Engineer: The target is a small ubiquitin-related modifier 1-like protein from Pentapetalae: MSASGERGNQEEEKPVANQGLYIELNVNDQWGNKVYFKMKRTGQLGTLLNAYCDRQSVDIKTIVFLFDGRLLRAHLTPDELDMKDGDAIDAMLQQIGGGFQFL

The starting binder is a nanobody: QVQLVESGGGSVQAGGSLRLSCAASGYTSSLDTMGWFRQAPGKEREGVAALRTANGKTYYADSVKGRFTVSLDNAKNTVYLQMNSLKPEDTALYYCAASSAYLIDILNPNYMDYWGQGTQVTVSA

How does it sit?

Analyst: Structures and outcomes here are all computed, so even plausible binding effects are only predictions. Numbering is sequential along each chain, not an antibody scheme. CDR3 lies along a target strand, with binder Y102 and I104 making backbone hydrogen bonds to its Y36 to K38 stretch. Binder Y102 also reaches target A51 and R55 in a helix. Binder N108, N110 and Y111 gather around target Y22, and binder D113 forms a salt bridge with target K38.

Engineer: Take the binder mutation A54Y in CDR2, where alanine has no steady target contact.

Analyst: It comes out ahead in the prediction and becomes the incumbent, the best design so far. The tyrosine packs on target R55, probably offering the arginine a broad aromatic face. Binder A101 gains target F37, while binder I104 loses target L48.

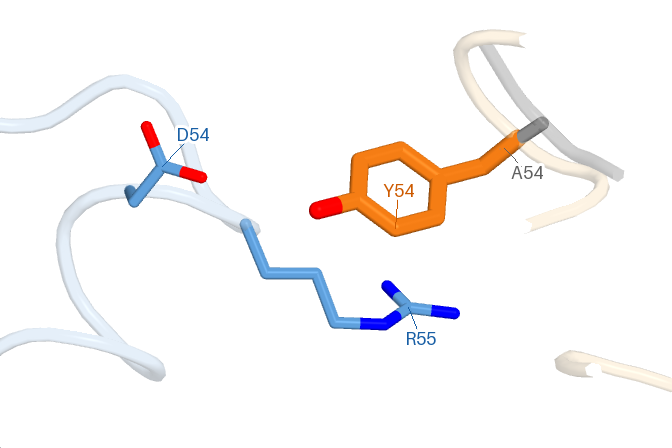
A54Y near target D54 and R55, with the old side chain gray, the new one orange and target residues blue. These views use one predicted model apiece and draw its polar contacts as dashes; only those that persist from model to model count as bonds in the text.

Engineer: What about Y102Q? That tyrosine pairs with the target backbone and packs on target F37 and A51.

Analyst: The candidate ranks far worse and has no reliable docking position. Glutamine could make the same backbone bonds, so the likely problem is a polar side chain on a hydrophobic patch.

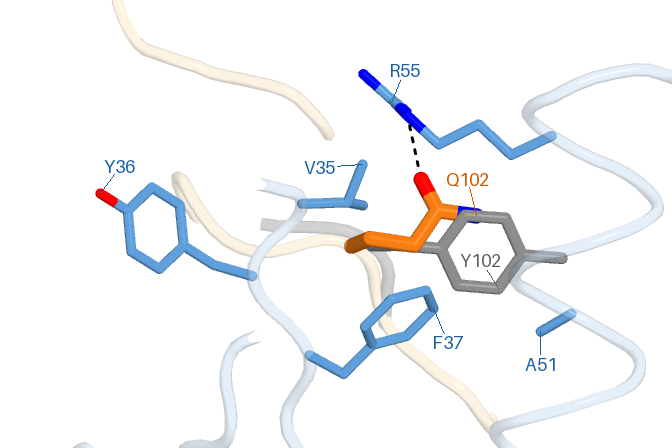
Y102Q beside target V35, Y36, F37, A51 and R55.

Engineer: And A101F, where alanine rests against target Y36, F37 and K38?

Analyst: The predicted effect is negative, and the binder's placement becomes uncertain. There may be too little room for a rigid ring beside the paired strands.

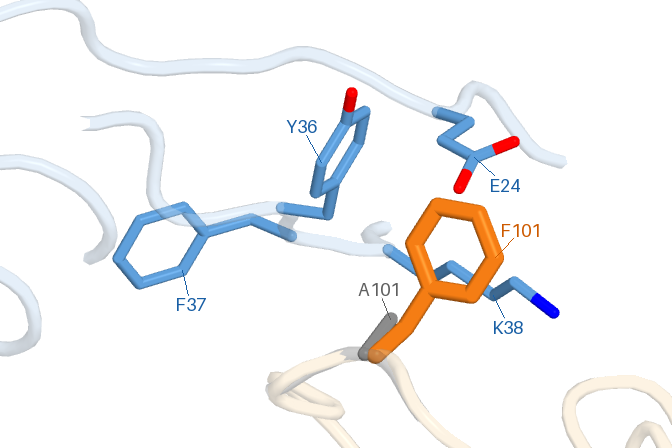
A101F laid onto the earlier pose, near target E24, Y36, F37 and K38.

Engineer: Binder Y111 touches target Y22, K38 and M39, and hydrogen-bonds to K38 and the K40 backbone. What does Y111L do?

Analyst: The modelled interface improves greatly, making this the incumbent. Leucine keeps the packing on target Y22 and K38 and the backbone bond to K38, but gives up M39 and K40. Binder I104 regains target L48, so the smaller side chain may let the loop settle better.

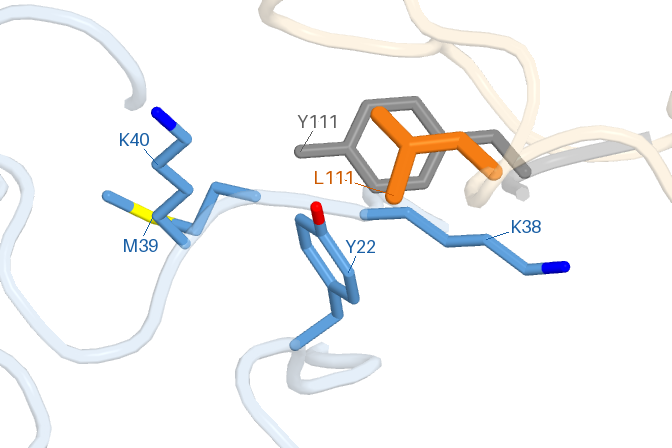
Y111L among target Y22, K38, M39 and K40.

Engineer: How does N110D fare? The asparagine hydrogen-bonds to target Y22 and packs against it.

Analyst: It ranks worse. The aspartate makes no lasting contact, and binder D105 takes up Y22 instead. Binder Y102 loses target R55 and binder I104 loses target L48, suggesting that the asparagine helps position this version of the loop.

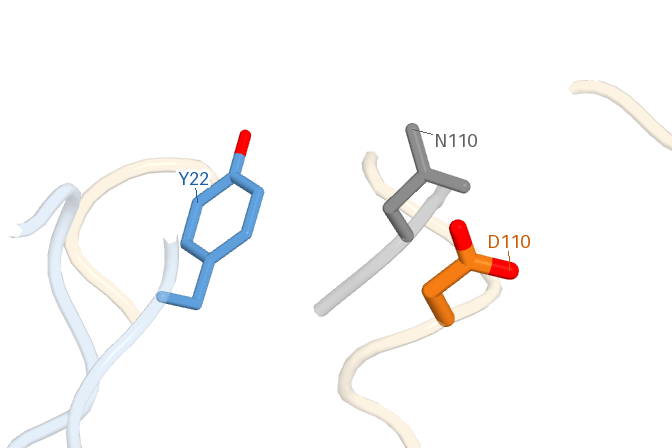
N110D next to target Y22.

Engineer: Suppose binder Y54, which lies against target R55, is changed by Y54Q.

Analyst: That comes out far behind in the prediction. Glutamine still touches R55 and even hydrogen-bonds to it, but the binder shifts, and its N110 loses the hydrogen bond to target Y22. A polar contact apparently cannot replace the ring.

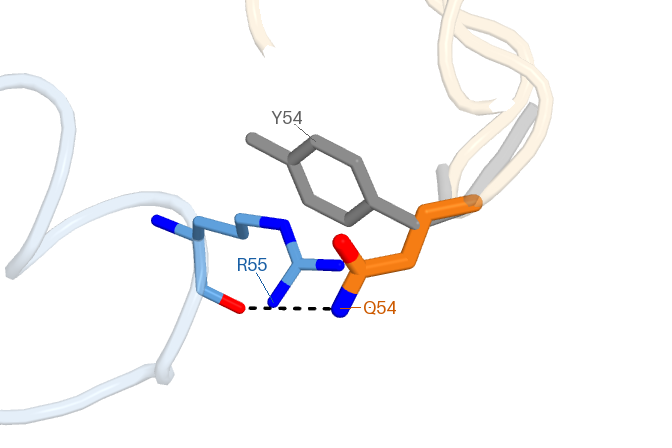
Y54Q at target R55, with the old binder laid onto the new pose.

Engineer: Consider A101Q, Y102I and N110W together. The alanine touches target Y36 through K38, the tyrosine pairs with that strand and covers F37, A51 and R55, and the asparagine holds Y22.

Analyst: The combination is computed to be unfavorable. The binder moves: its Q101 hydrogen-bonds to target E24, I102 packs on target V35, F37 and R55, and W110 turns to target K14 and P15. Binder I104 loses packing on target K38 and L48. No single mutation can be assigned the blame.

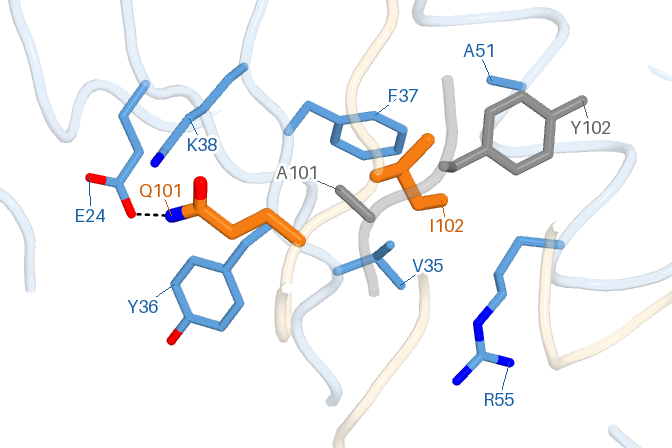
Y102I and A101Q near target E24, V35, Y36, F37, K38 and R55.

Engineer: What of L111I, at the leucine lying against target Y22 and K38?

Analyst: The modelled interface deteriorates. Isoleucine keeps those contacts, but binder I104 loses packing on target K38 and binder N110 loses its bond to target Y22. Branching nearer the backbone may disturb the neighbors.

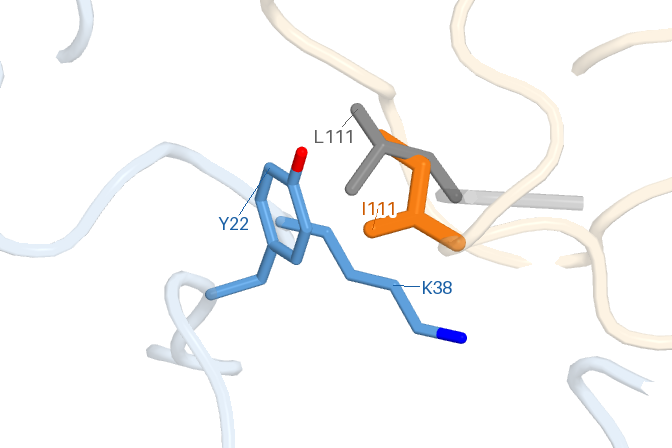
L111I beside target Y22 and K38.

Engineer: And A101V, replacing the alanine against target Y36, F37 and K38?

Analyst: The predicted effect is strongly negative, with no dependable pose. Valine and phenylalanine both unsettle docking, while the glutamine combination still docks, so this spot probably resists branched or rigid bulk.

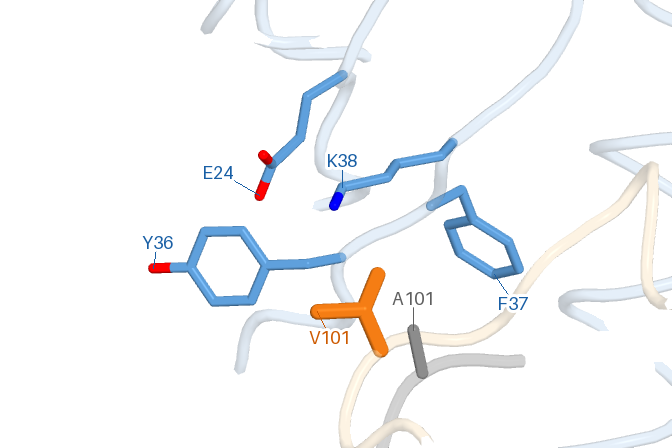
A101V near target E24, Y36, F37 and K38.

Engineer: Binder D113 forms the salt bridge with target K38. What happens with D113Q?

Analyst: It ranks far worse. Glutamine keeps no steady hold on the target, which suggests that the lysine needs a negative partner here.

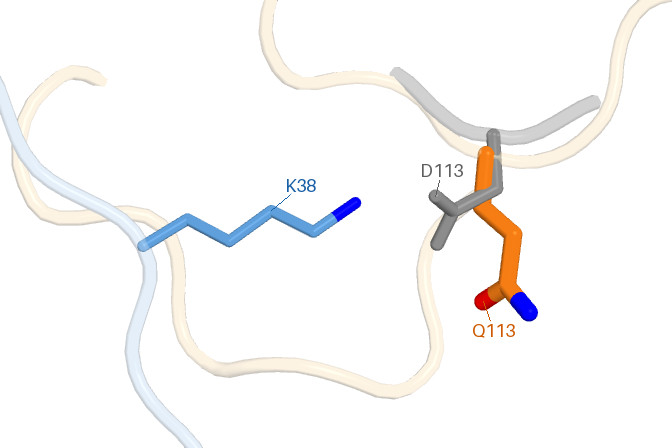
D113Q near target K38.

Engineer: In CDR1, the incumbent's D32 makes a salt bridge with target R55. How about D32N?

Analyst: This is computed to be highly unfavorable. Asparagine only grazes R55, and binder I104 loses packing on target K38. The two side chains have nearly the same shape, so the lost charge is the likely cause.

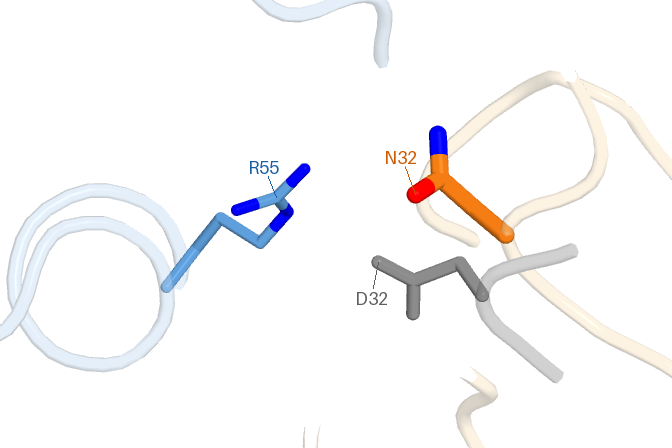
D32N near target R55.

Engineer: Take Y54A, K57T and N110D together. The tyrosine touches target R55, the lysine has no steady partner, and the asparagine binds target Y22.

Analyst: The candidate comes out far behind in the prediction. None of the new residues holds the target. Y54A undoes an earlier gain and N110D is unfavorable alone, so both plausibly contribute; the role of K57T is unknown.

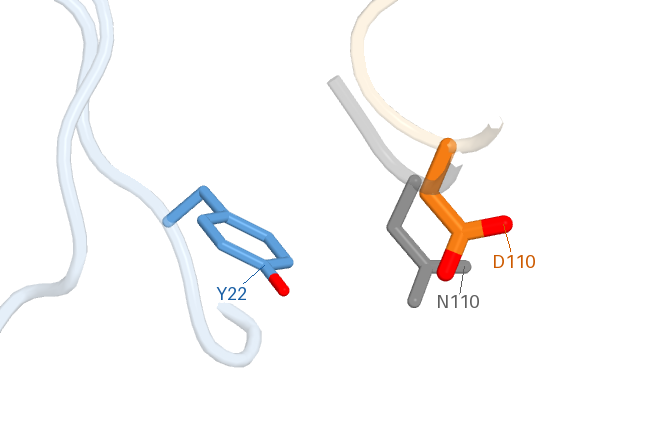
N110D beside target Y22.

Engineer: What does N110I do to the asparagine's bond and packing with target Y22?

Analyst: The candidate ranks worse, and isoleucine keeps neither. As with aspartate, binder D105 bonds to Y22 while packing on target R55 and L48 is lost elsewhere in CDR3. The common cause seems to be removing the asparagine, rather than adding charge.

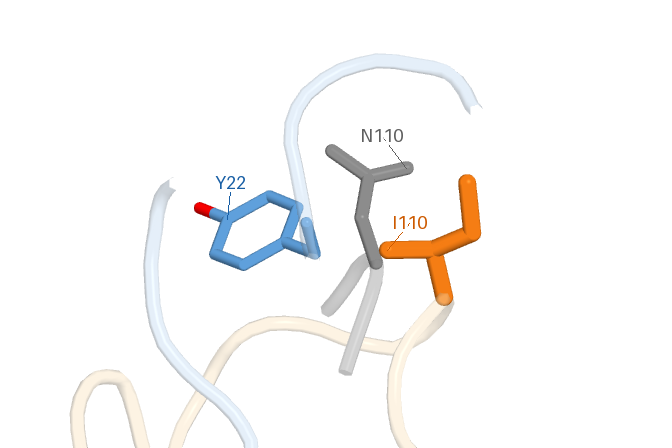
N110I next to target Y22.

Engineer: And S99L, at a serine that just brushes target K38?

Analyst: The modelled interface deteriorates sharply, and no convincing pose emerges. The contacts don't explain it, though leucine might crowd the base of CDR3.

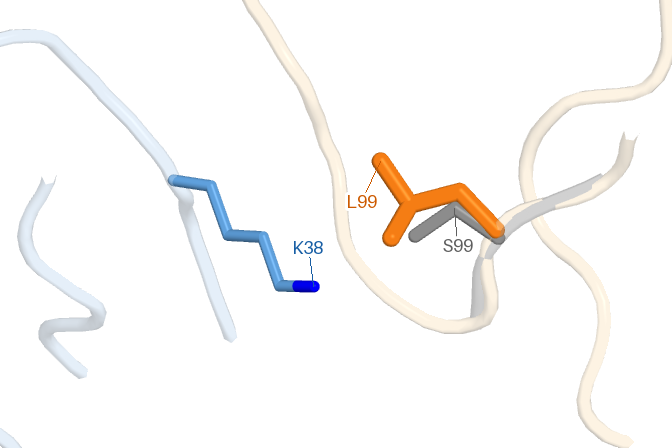
S99L laid onto the earlier pose, near target K38.

Engineer: What about Y54A, N110D and L111E, whose original residues touch target R55, Y22, and both Y22 and K38, respectively?

Analyst: Their predicted effect is strongly negative, and the binder has no trustworthy placement. Glutamate puts charge where leucine provides hydrophobic packing, but its share cannot be separated from the other two mutations.

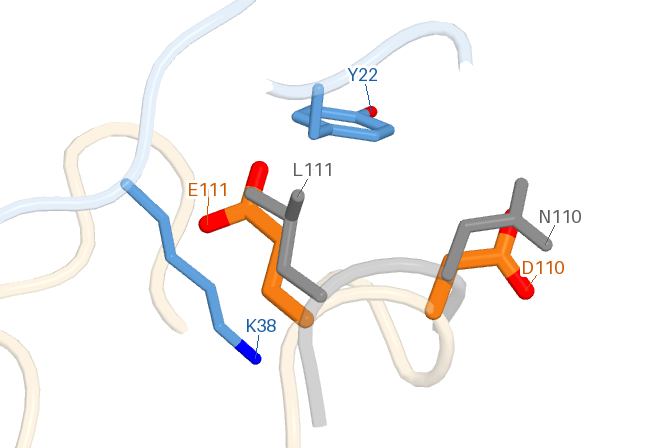
L111E and N110D near target Y22 and K38.

Engineer: How does Y54R do, in place of the ring against target R55?

Analyst: It ranks far worse. The new arginine still packs on R55 but brings two positive charges together, and they probably repel. Tyrosine stays ahead of alanine, glutamine and arginine here.

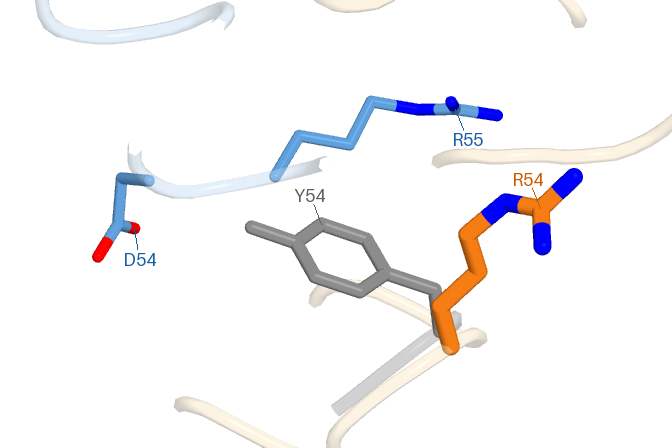
Y54R near target D54 and R55.

Engineer: Binder I104 pairs with the backbone of target K38 and packs on K38, M39, T47 and L48. What about I104S?

Analyst: It comes out behind in the prediction. Serine keeps the pairing and adds a bond to the K38 backbone, but packs only on target M39. The binder shifts and its N110 leaves target Y22. The hydrophobic bulk probably helps seat the loop.

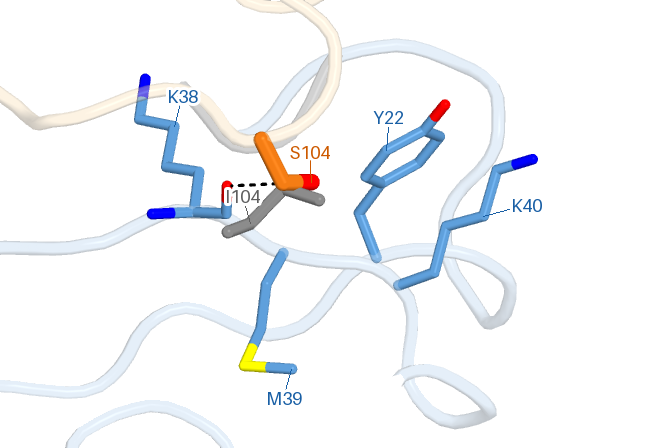
I104S near target Y22, K38, M39 and K40, with the old binder laid onto the new pose.

Engineer: Consider Y102I, P109L and N110D. The tyrosine pairs with the target strand and covers F37, A51 and R55, the proline has no steady contact, and the asparagine holds target Y22.

Analyst: The modelled interface improves, and this becomes the incumbent. Binder I102 keeps the backbone bonds and packs on target V35, F37 and R55, while L109 and D110 make no steady contact. Binder N55 gains a hydrogen bond to target D54, and binder I104 loses packing on target K38. N110D alone is unfavorable, so better packing at 102 or a loop reshaped at 109 may compensate, but neither is tested alone.

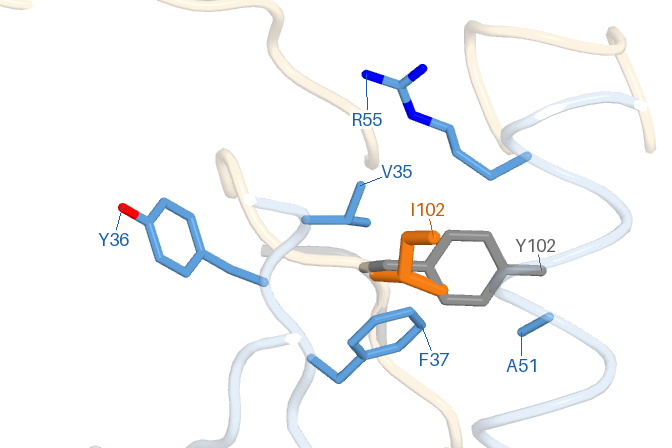
Y102I beside target V35, Y36, F37, A51 and R55.

Engineer: Which design is best overall?

Analyst: That one, carrying A54Y, Y102I, P109L, N110D and Y111L. It ranks far better than the start, with a confidently predicted interface: QVQLVESGGGSVQAGGSLRLSCAASGYTSSLDTMGWFRQAPGKEREGVAALRTYNGKTYYADSVKGRFTVSLDNAKNTVYLQMNSLKPEDTALYYCAASSAILIDILNLDLMDYWGQGTQVTVSA

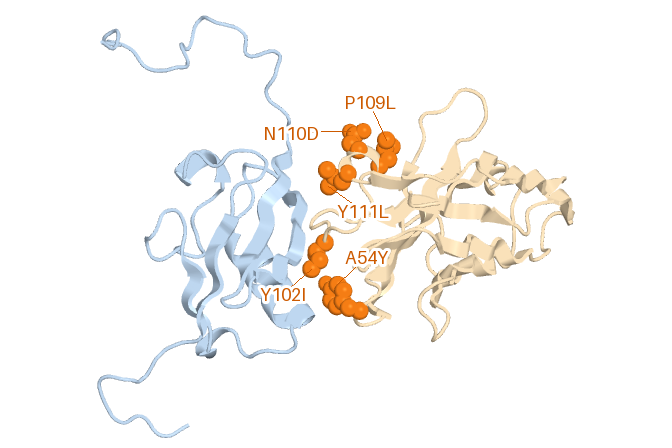
The final complex, with the target pale blue, the binder pale orange and side chains that differ from the start as orange spheres.

Engineer: So what does this target want from a binder?

Analyst: The predictions favor a CDR3 that pairs its backbone with target Y36 and K38, with hydrophobic side chains at binder 102 and 104 facing target F37 and M39. They favor small residues at binder 99 and 101, and leucine at 111 against target Y22 and K38. Target Y22 also takes hydrogen bonds, from binder D105 and N108 in the best design. The two positive anchors call for acids: binder D113 for target K38, and binder D32 for target R55, which also favors an aromatic ring at binder 54.

They disfavor neutralizing either acid, placing positive charge beside target R55, crowding binder 99 or 101, and trading hydrophobic packing for an extra hydrogen bond. Replacing binder N110 comes out ahead only alongside Y102I and P109L.